# Side-chain swaps in a nanobody against an HPr family protein

The target is an HPr family phosphocarrier protein from Planctomycetota.

Target sequence: MSGMGIHRAVATVRNLRGLHMRPLGLIAKKALSFSCDIHVVRGVNRVDAKSLFDLLTLGAEAGVQLSVEASGTDADGAVLQLVALIESDFEALESPVRAV

Starting nanobody, numbered sequentially along the chain: EVQLLESGGGLVQPGGSLRLSCAASGRPGIAIKKAWFRQAPGKERELVSEILYNGRTNYADSVKGRFTISRDNSKNTLYLQMNSLKPEDTAVYYCNARFLEDWGLRNYWGQGTLVTVSS

Folding the sequences together gives this model.
């Protein structure tokens, strides 16, 4: 039985206003849907992805690169989904739907 | 409004020690992170150390084991104890604090205090 290693991937913040309160809330909520341990790293700061207050300490502006690290049973899925979410355009999610 | 004021800079010989202070005035929100940055002549401003809302600390590799960040929340004061100082530590040191206020994060900077490490 092979052991579960640490899964890592890099995400670049694409949101123009960076990862402010609302994007970080969505990220924490997604992370909580996984059973594995998940961390987000910026420079010297490594934080629990499941804690909104921890995520707030990142100060992740547009263009910042973050490392997503996960270990445990669903770590592959967690890293993949969290990288995709971090790279999302959260401002588009806030815009009203416009009729054509 | 919140204002940050650094003190404790000065001239010190290599191997010496200094303790920087940063006093916050006003009525800040929830402190998410407080930090020390420095800027040497001709260089970009760099993180020296930070202390998070939960008391965790992080240090730049260049200062680990020599510098210690601490805080006194009852006095709204941040400290940096600098030991075993080197000429490379010469810089203007800036206090930085990030607060959660109402619906937004607020980021404040002090004016800086000069530290010179020279024979």
């Amino acid at each position: 039985m092979s052991g579960m290693g640490i899964h890592r991937a890099v995400a670049t913040v694409r949101n123009l206003r960076g990862l402010h309160m609302r994007p970080l809330g969505l990220i924490a909520k997604k992370a909580l849907s996984f059973s594995c341990d998940i961390h987000v790293v910026r420079g010297v700061n490594r934080v629990d992805a499941k804690s909104l207050f921890d995520l707030l300490t990142l100060g992740a502006e547009a263009g910042v690169q973050l490392s997503v690290e996960a270990s445990g049973t669903d770590a592959d899925g967690a890293v993949l989904q969290l990288v995709a979410l971090i790279e999302s355009d959260f401002e588009a999610l806030e815009s009203p739907v416009r009729a054509v | 409004e919140v204002q940050l004021l650094e003190s404790g800079g000065g001239l010190v010989q290599p191997g010496g020690s200094l303790r920087l202070s940063c006093a916050a005035s006003g009525r800040p929100g929830i402190a998410i992170k407080k930090a020390w940055f420095r800027q040497a002549p001709g260089k970009e401003r760099e993180l020296v150390s930070e202390i998070l809302y939960n008391g965790r600390t992080n240090y730049a590799d260049s200062v680990k084991g020599r510098f210690t960040i601490s805080r006194d929340n009852s006095k709204n004061t941040l400290y940096l104890q600098m030991n075993s100082l080197k000429p490379e530590d010469t810089a203007v040191y800036y206090c930085n604090a990030r607060f959660l206020e109402d619906w937004g994060l607020r980021n404040y900077w002090g004016q800086g205090t000069l530290v010179t490490v020279s024979s």

All structures and changes in binding described here are computational predictions, unconfirmed by measurement.

## 1. N58I

Binder N58, in CDR2, rests against target V44 and hydrogen-bonds to target N45. With isoleucine there, the variant comes out far behind the parent sequence in the prediction. No reliable binding pose emerges. Isoleucine's side chain cannot hydrogen-bond, which may explain the loss.

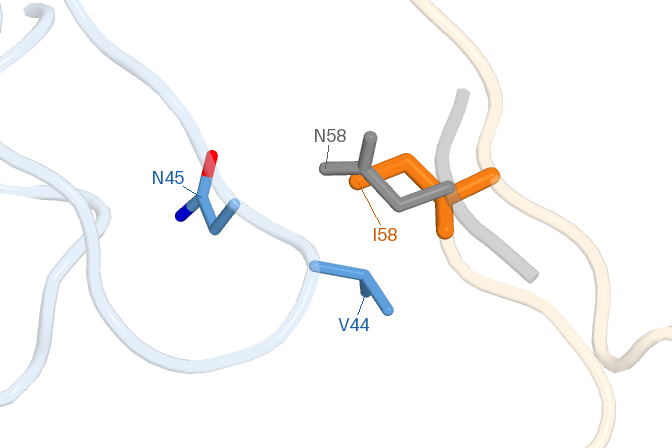
N58I beside target V44 and N45, with the old side chain gray, the new one orange and target residues blue. The close-ups each come from a single predicted structure, whose polar contacts are dashed; the text counts only contacts that most of the models share.

## 2. K33R

In CDR1, binder K33 donates a hydrogen bond to the backbone of target T57. The predicted effect of arginine is strongly negative, and the placement becomes uncertain. The charge is preserved, so the bulkier tip may be what fits poorly.

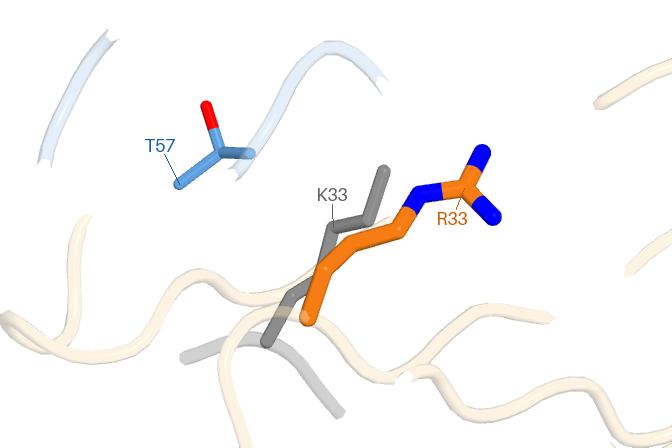
K33R next to target T57.

## 3. N58R

Arginine replaces the binder asparagine that meets target V44 and N45. This variant scores far below the parent sequence and has no dependable pose. Arginine can hydrogen-bond, but is perhaps too long for this spot.

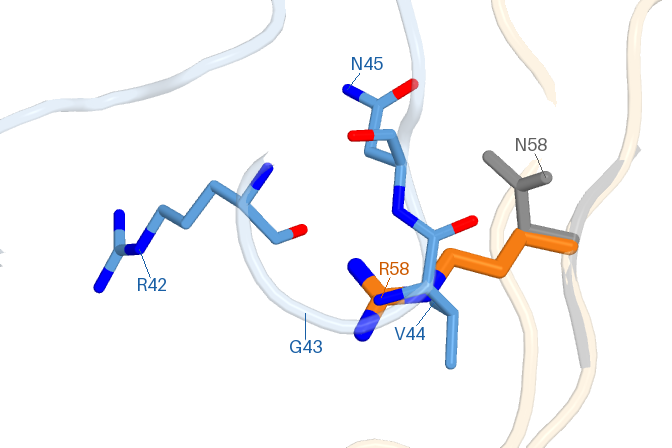
N58R laid onto the parent's pose, with target R42, G43, V44 and N45.

## 4. L52I+Y53R

Both swaps are in CDR2. Binder L52 contacts target T57, while binder Y53 lies against target F53, D54 and T57 and hydrogen-bonds to that aspartate. The pair is predicted to be very harmful, leaving the pose unresolved. Losing the aromatic ring is a plausible cause, though isoleucine's different branching could also matter.

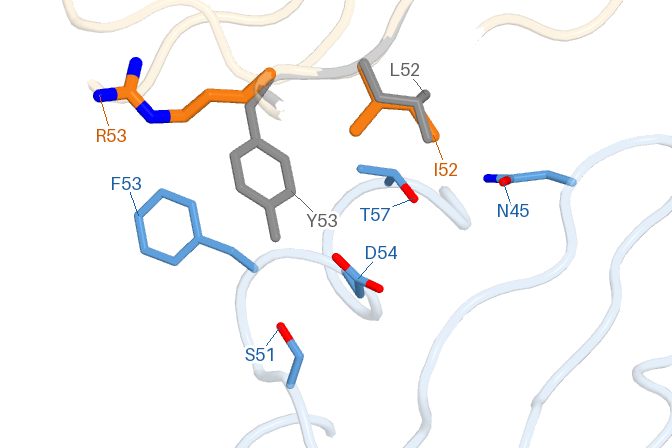
L52I+Y53R overlaid on the parent's pose, with target N45, S51, F53, D54 and T57.

## 5. Y53K+N58V

This variant replaces both the binder tyrosine bonded to target D54 and the binder asparagine bonded to target N45. It falls far behind in the prediction, with no trustworthy pose. Lysine lacks the ring and valine lacks the amide, so either could be responsible.

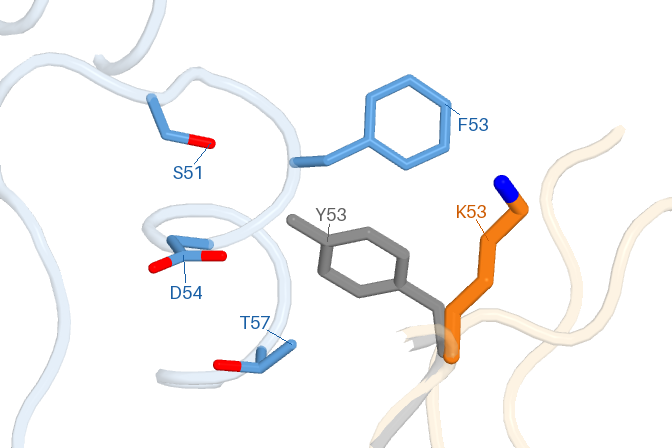
Y53K placed on the parent's pose, with target S51, F53, D54 and T57.

## 6. A31G

Binder A31, in CDR1, has no lasting contact with the target. Glycine scores about level with the parent sequence and is not carried forward. It makes no stable contact either, and binder Y53 stops packing against target D54. The alanine methyl group appears dispensable.

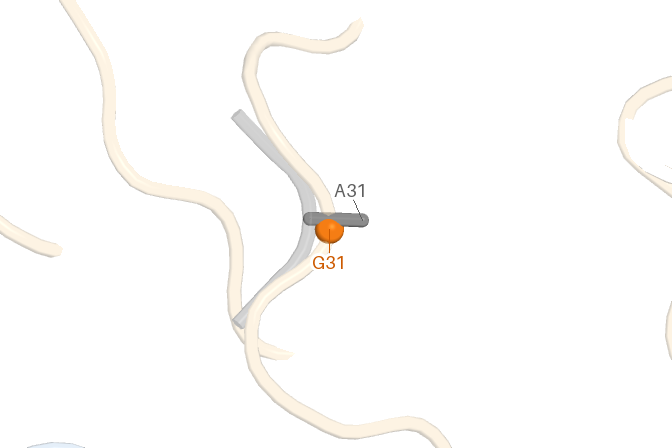
A31G, with no target residue near enough to draw.

## 7. Y53Q+R56F

The binder's Y53 ring is exchanged along with R56, a CDR2 residue that hydrogen-bonds to the backbone of target R46. The predicted effect is heavily negative, and the nanobody finds no convincing placement. Glutamine offers less packing surface and phenylalanine cannot supply arginine's hydrogen bond, but their effects cannot be separated.

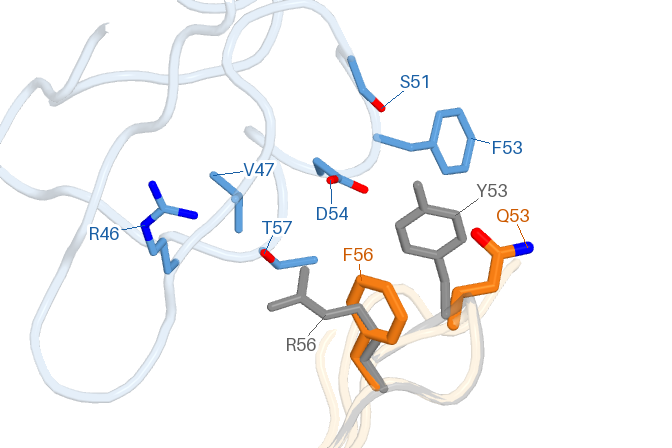
Y53Q+R56F laid onto the parent's pose, with target R46, V47, S51, F53, D54 and T57.

## 8. N58S

Serine puts a small polar group where binder N58 touches target V44 and N45. It scores far below the parent sequence, without a reliable pose. Serine may be too short. Together with the isoleucine and arginine results, this suggests that both asparagine's reach and its amide matter.

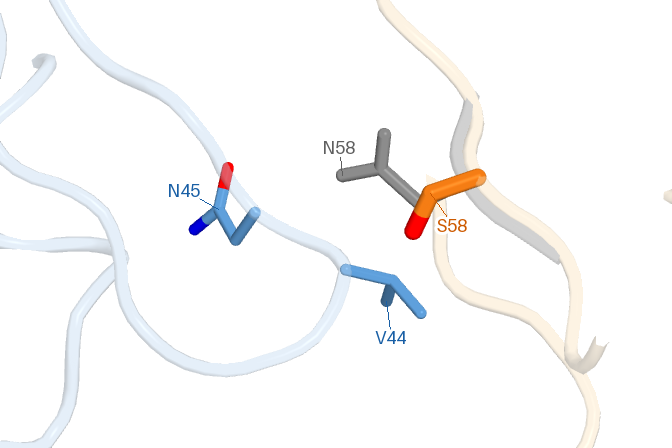
N58S overlaid on the parent's pose, beside target V44 and N45.

## 9. F99I+N107D

Neither F99 nor N107, both in the binder's CDR3, touches the target consistently. Swapping them together is predicted to be severely harmful, and the pose becomes uncertain. Direct contacts do not explain this. A change in loop shape or charge is possible.

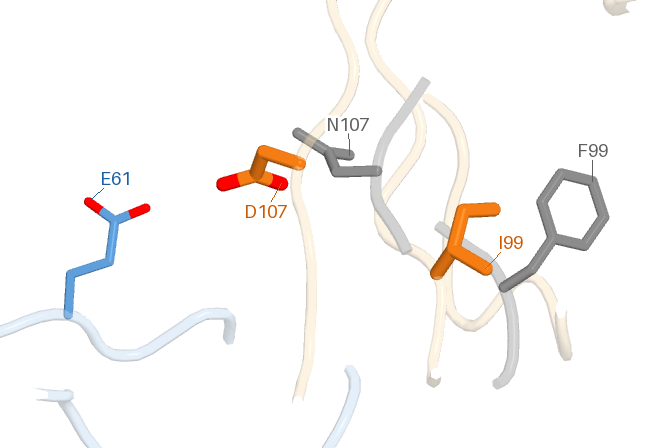
F99I+N107D, with target E61.

## 10. I30R

Binder I30, in CDR1, only grazes target F53. Arginine comes out ahead in the prediction, and this variant becomes the parent sequence. R30 packs against target F53, and binder L100 now reaches that ring too. Arginine's long chain and flat, charged tip can lie along an aromatic face, which may account for the gain.

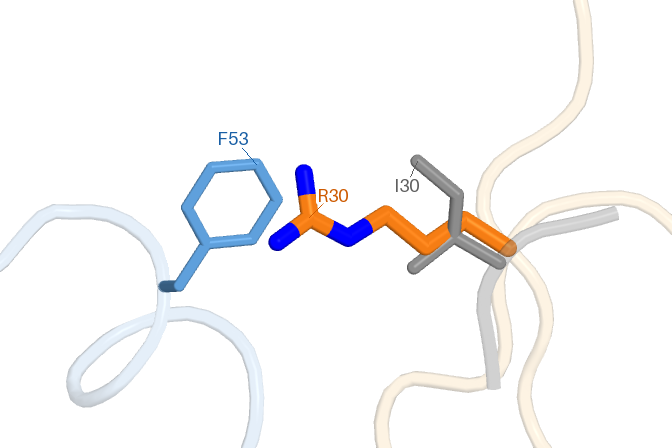
I30R beside target F53.

## 11. Y53T

Binder Y53, which spans target F53, D54 and T57, now changes on its own. Threonine scores far below the new parent sequence and yields no dependable pose. A hydroxyl alone seems insufficient: the ring probably provides both the packing surface and the reach to target D54.

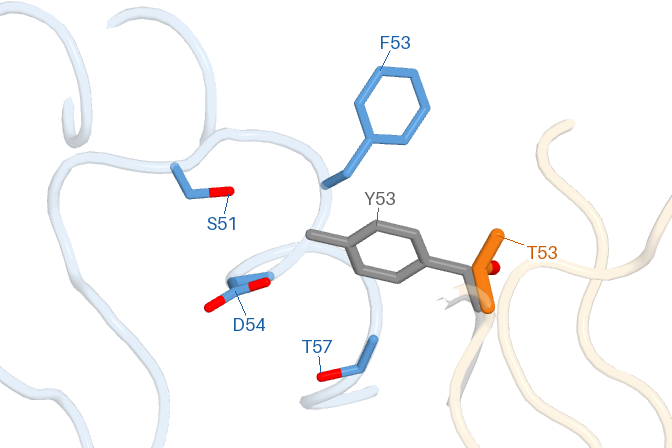
Y53T placed on the parent's pose, with target S51, F53, D54 and T57.

## 12. A31I

Isoleucine adds bulk at binder A31, which makes no persistent target contact. The swap is predicted to be helpful and joins I30R in the parent sequence. I31 has no firm contact either, so the interface offers no direct explanation. The larger side chain might help shape CDR1.

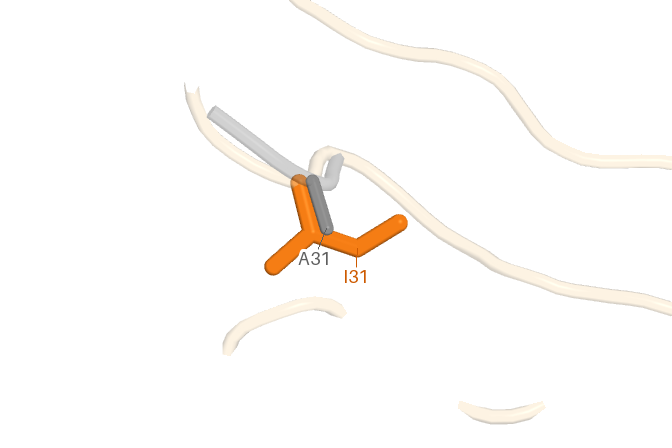
A31I, with no target residue within drawing range.

## 13. N54D+R106G

Binder N54, in CDR2, just brushes target D54, and binder R106, in CDR3, has no regular target contact. The predicted effect is positive, and both swaps are carried forward.

Binder R56 trades its hydrogen bond to the target R46 backbone for a salt bridge with target D54, and binder L105 gains contact with target H20. These additions may outweigh the like charges now close together: binder D54 near target D54, and binder R98 near target R42. Neither swap is tested alone, so the credit stays with the pair.

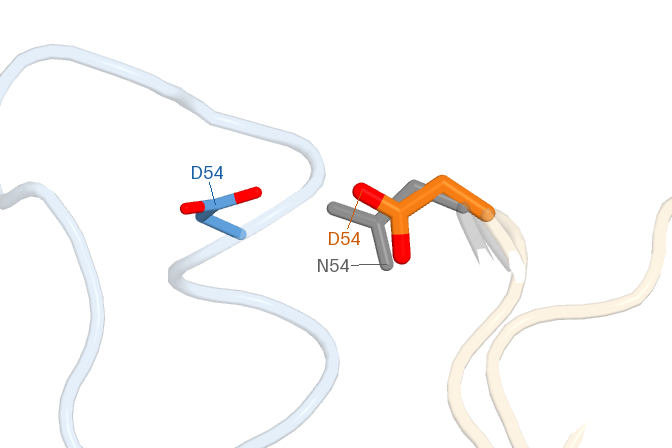
The binder's N54D swap next to target D54.

## 14. I31R+Y53N

In the current parent sequence, binder I31 lightly touches target F53. Binder Y53 sits against target F53 and T57 and hydrogen-bonds to target D54. The variant lands far behind in the prediction, its pose undetermined. This fits the other tyrosine replacements, although I31R may contribute.

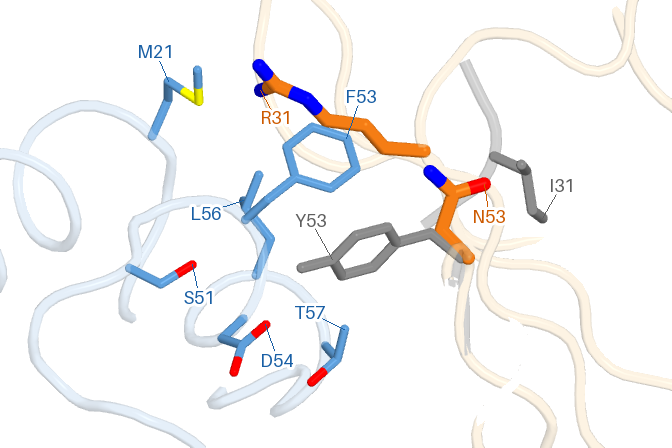
I31R+Y53N laid onto the parent's pose, with target M21, S51, F53, D54, L56 and T57.

## 15. R30K+L105F

Binder R30 leans on target F53, while binder L105, in CDR3, contacts target H20 and L56. The combination scores far below the parent sequence.

K30 still meets target F53. F105 keeps target L56 but touches target G59 in place of H20, and binder N58 loses its hydrogen bond to target N45. The larger ring may shift the nanobody, though the lysine cannot be ruled out as a cause.

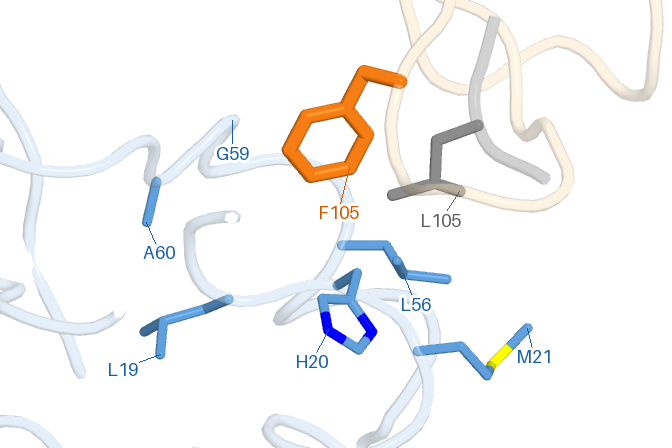
L105F among target L19, H20, M21, L56, G59 and A60.

## 16. L100E

Binder L100, in CDR3, nestles against target M21 and F53. Glutamate is predicted to be very harmful, and no credible pose remains. Placing a negative charge against these nonpolar side chains probably costs hydration without providing a partner in return.

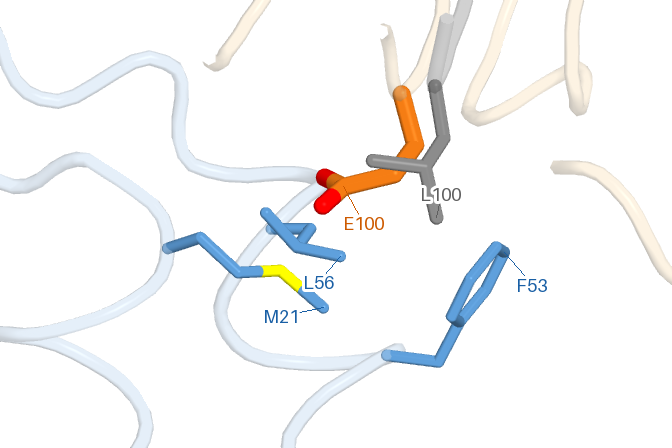
L100E overlaid on the parent's pose, with target M21, F53 and L56.

## 17. R30I

This swap restores the starting isoleucine where binder R30 meets target F53. It comes out behind in the prediction, so arginine stays. I30 also packs against the ring in this background, suggesting that arginine's advantage lies in its shape or charge rather than in contact alone.

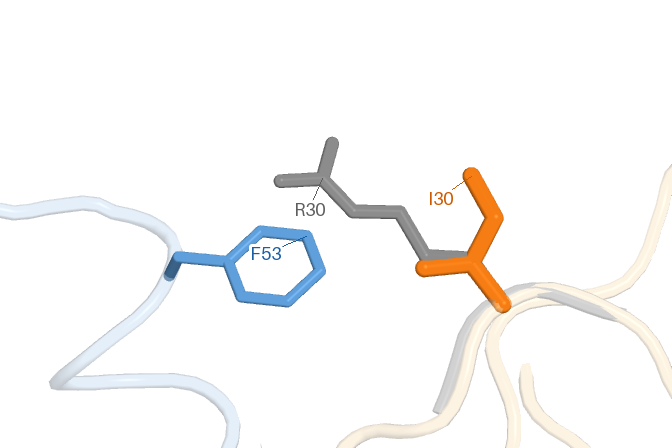
R30I beside target F53.

## 18. L105T

Threonine replaces the binder leucine lying against target H20 and L56. The predicted effect is strongly negative. T105 loses target H20 and only skims target L56, probably because it is too short and polar to cover this patch.

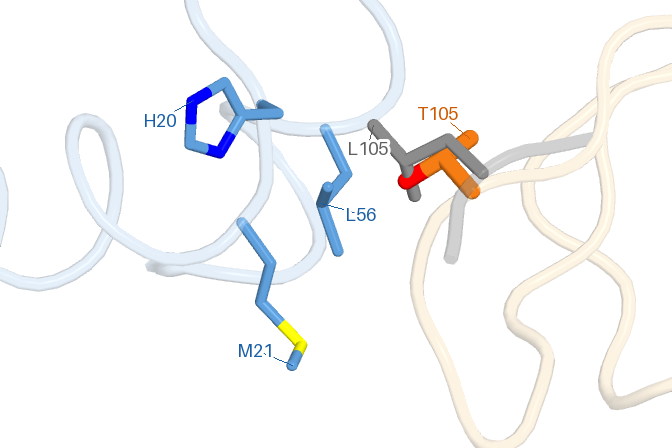
L105T with target H20, M21 and L56.

## The best design and what the target favors

The best design carries I30R+A31I+N54D+R106G. It scores far above the starting nanobody in the prediction, with moderate confidence in the modelled interface.

Final sequence: EVQLLESGGGLVQPGGSLRLSCAASGRPGRIIKKAWFRQAPGKERELVSEILYDGRTNYADSVKGRFTISRDNSKNTLYLQMNSLKPEDTAVYYCNARFLEDWGLGNYWGQGTLVTVSS

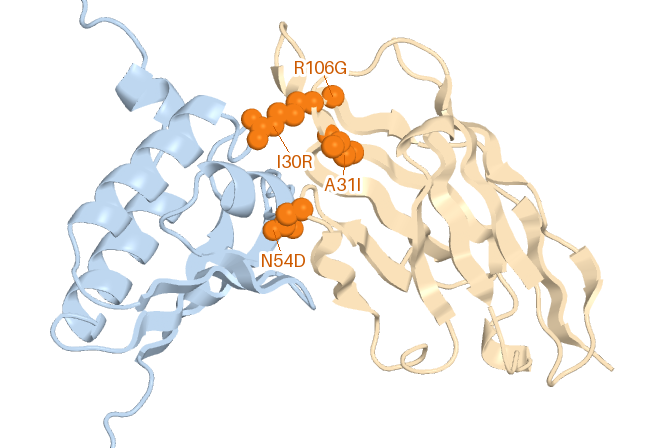
The whole final complex, with the target pale blue, the binder pale orange and side chains that differ from the start as orange spheres.

The predictions favor covering the target's helical residues M21, F53, L56 and T57 with well-fitted side chains. Binder L100 supplies nonpolar contact to target M21 and F53, and binder L105 to target H20 and L56. Binder I32 covers target L56 and T57, with binder L52 also against T57. At binder position 30, arginine is preferred to isoleucine beside target F53.

The polar contacts appear to need precise reach. The models favor binder K33 for the target T57 backbone, binder N58 for target V44 and N45, and binder Y53 to combine ring packing with a hydrogen bond to target D54. In the final model, binder R56 forms a salt bridge with target D54, and binder R98 with target E61. Binder I31 is favored for unclear reasons, and N54D+R106G is supported only as a pair.

The predictions argue against replacing binder Y53 or N58, enlarging K33 to arginine, putting an acid at binder position 100, or shortening L105 to threonine. They also disfavor R30K+L105F and F99I+N107D, the latter showing that loop residues can matter even without steady contact with the target.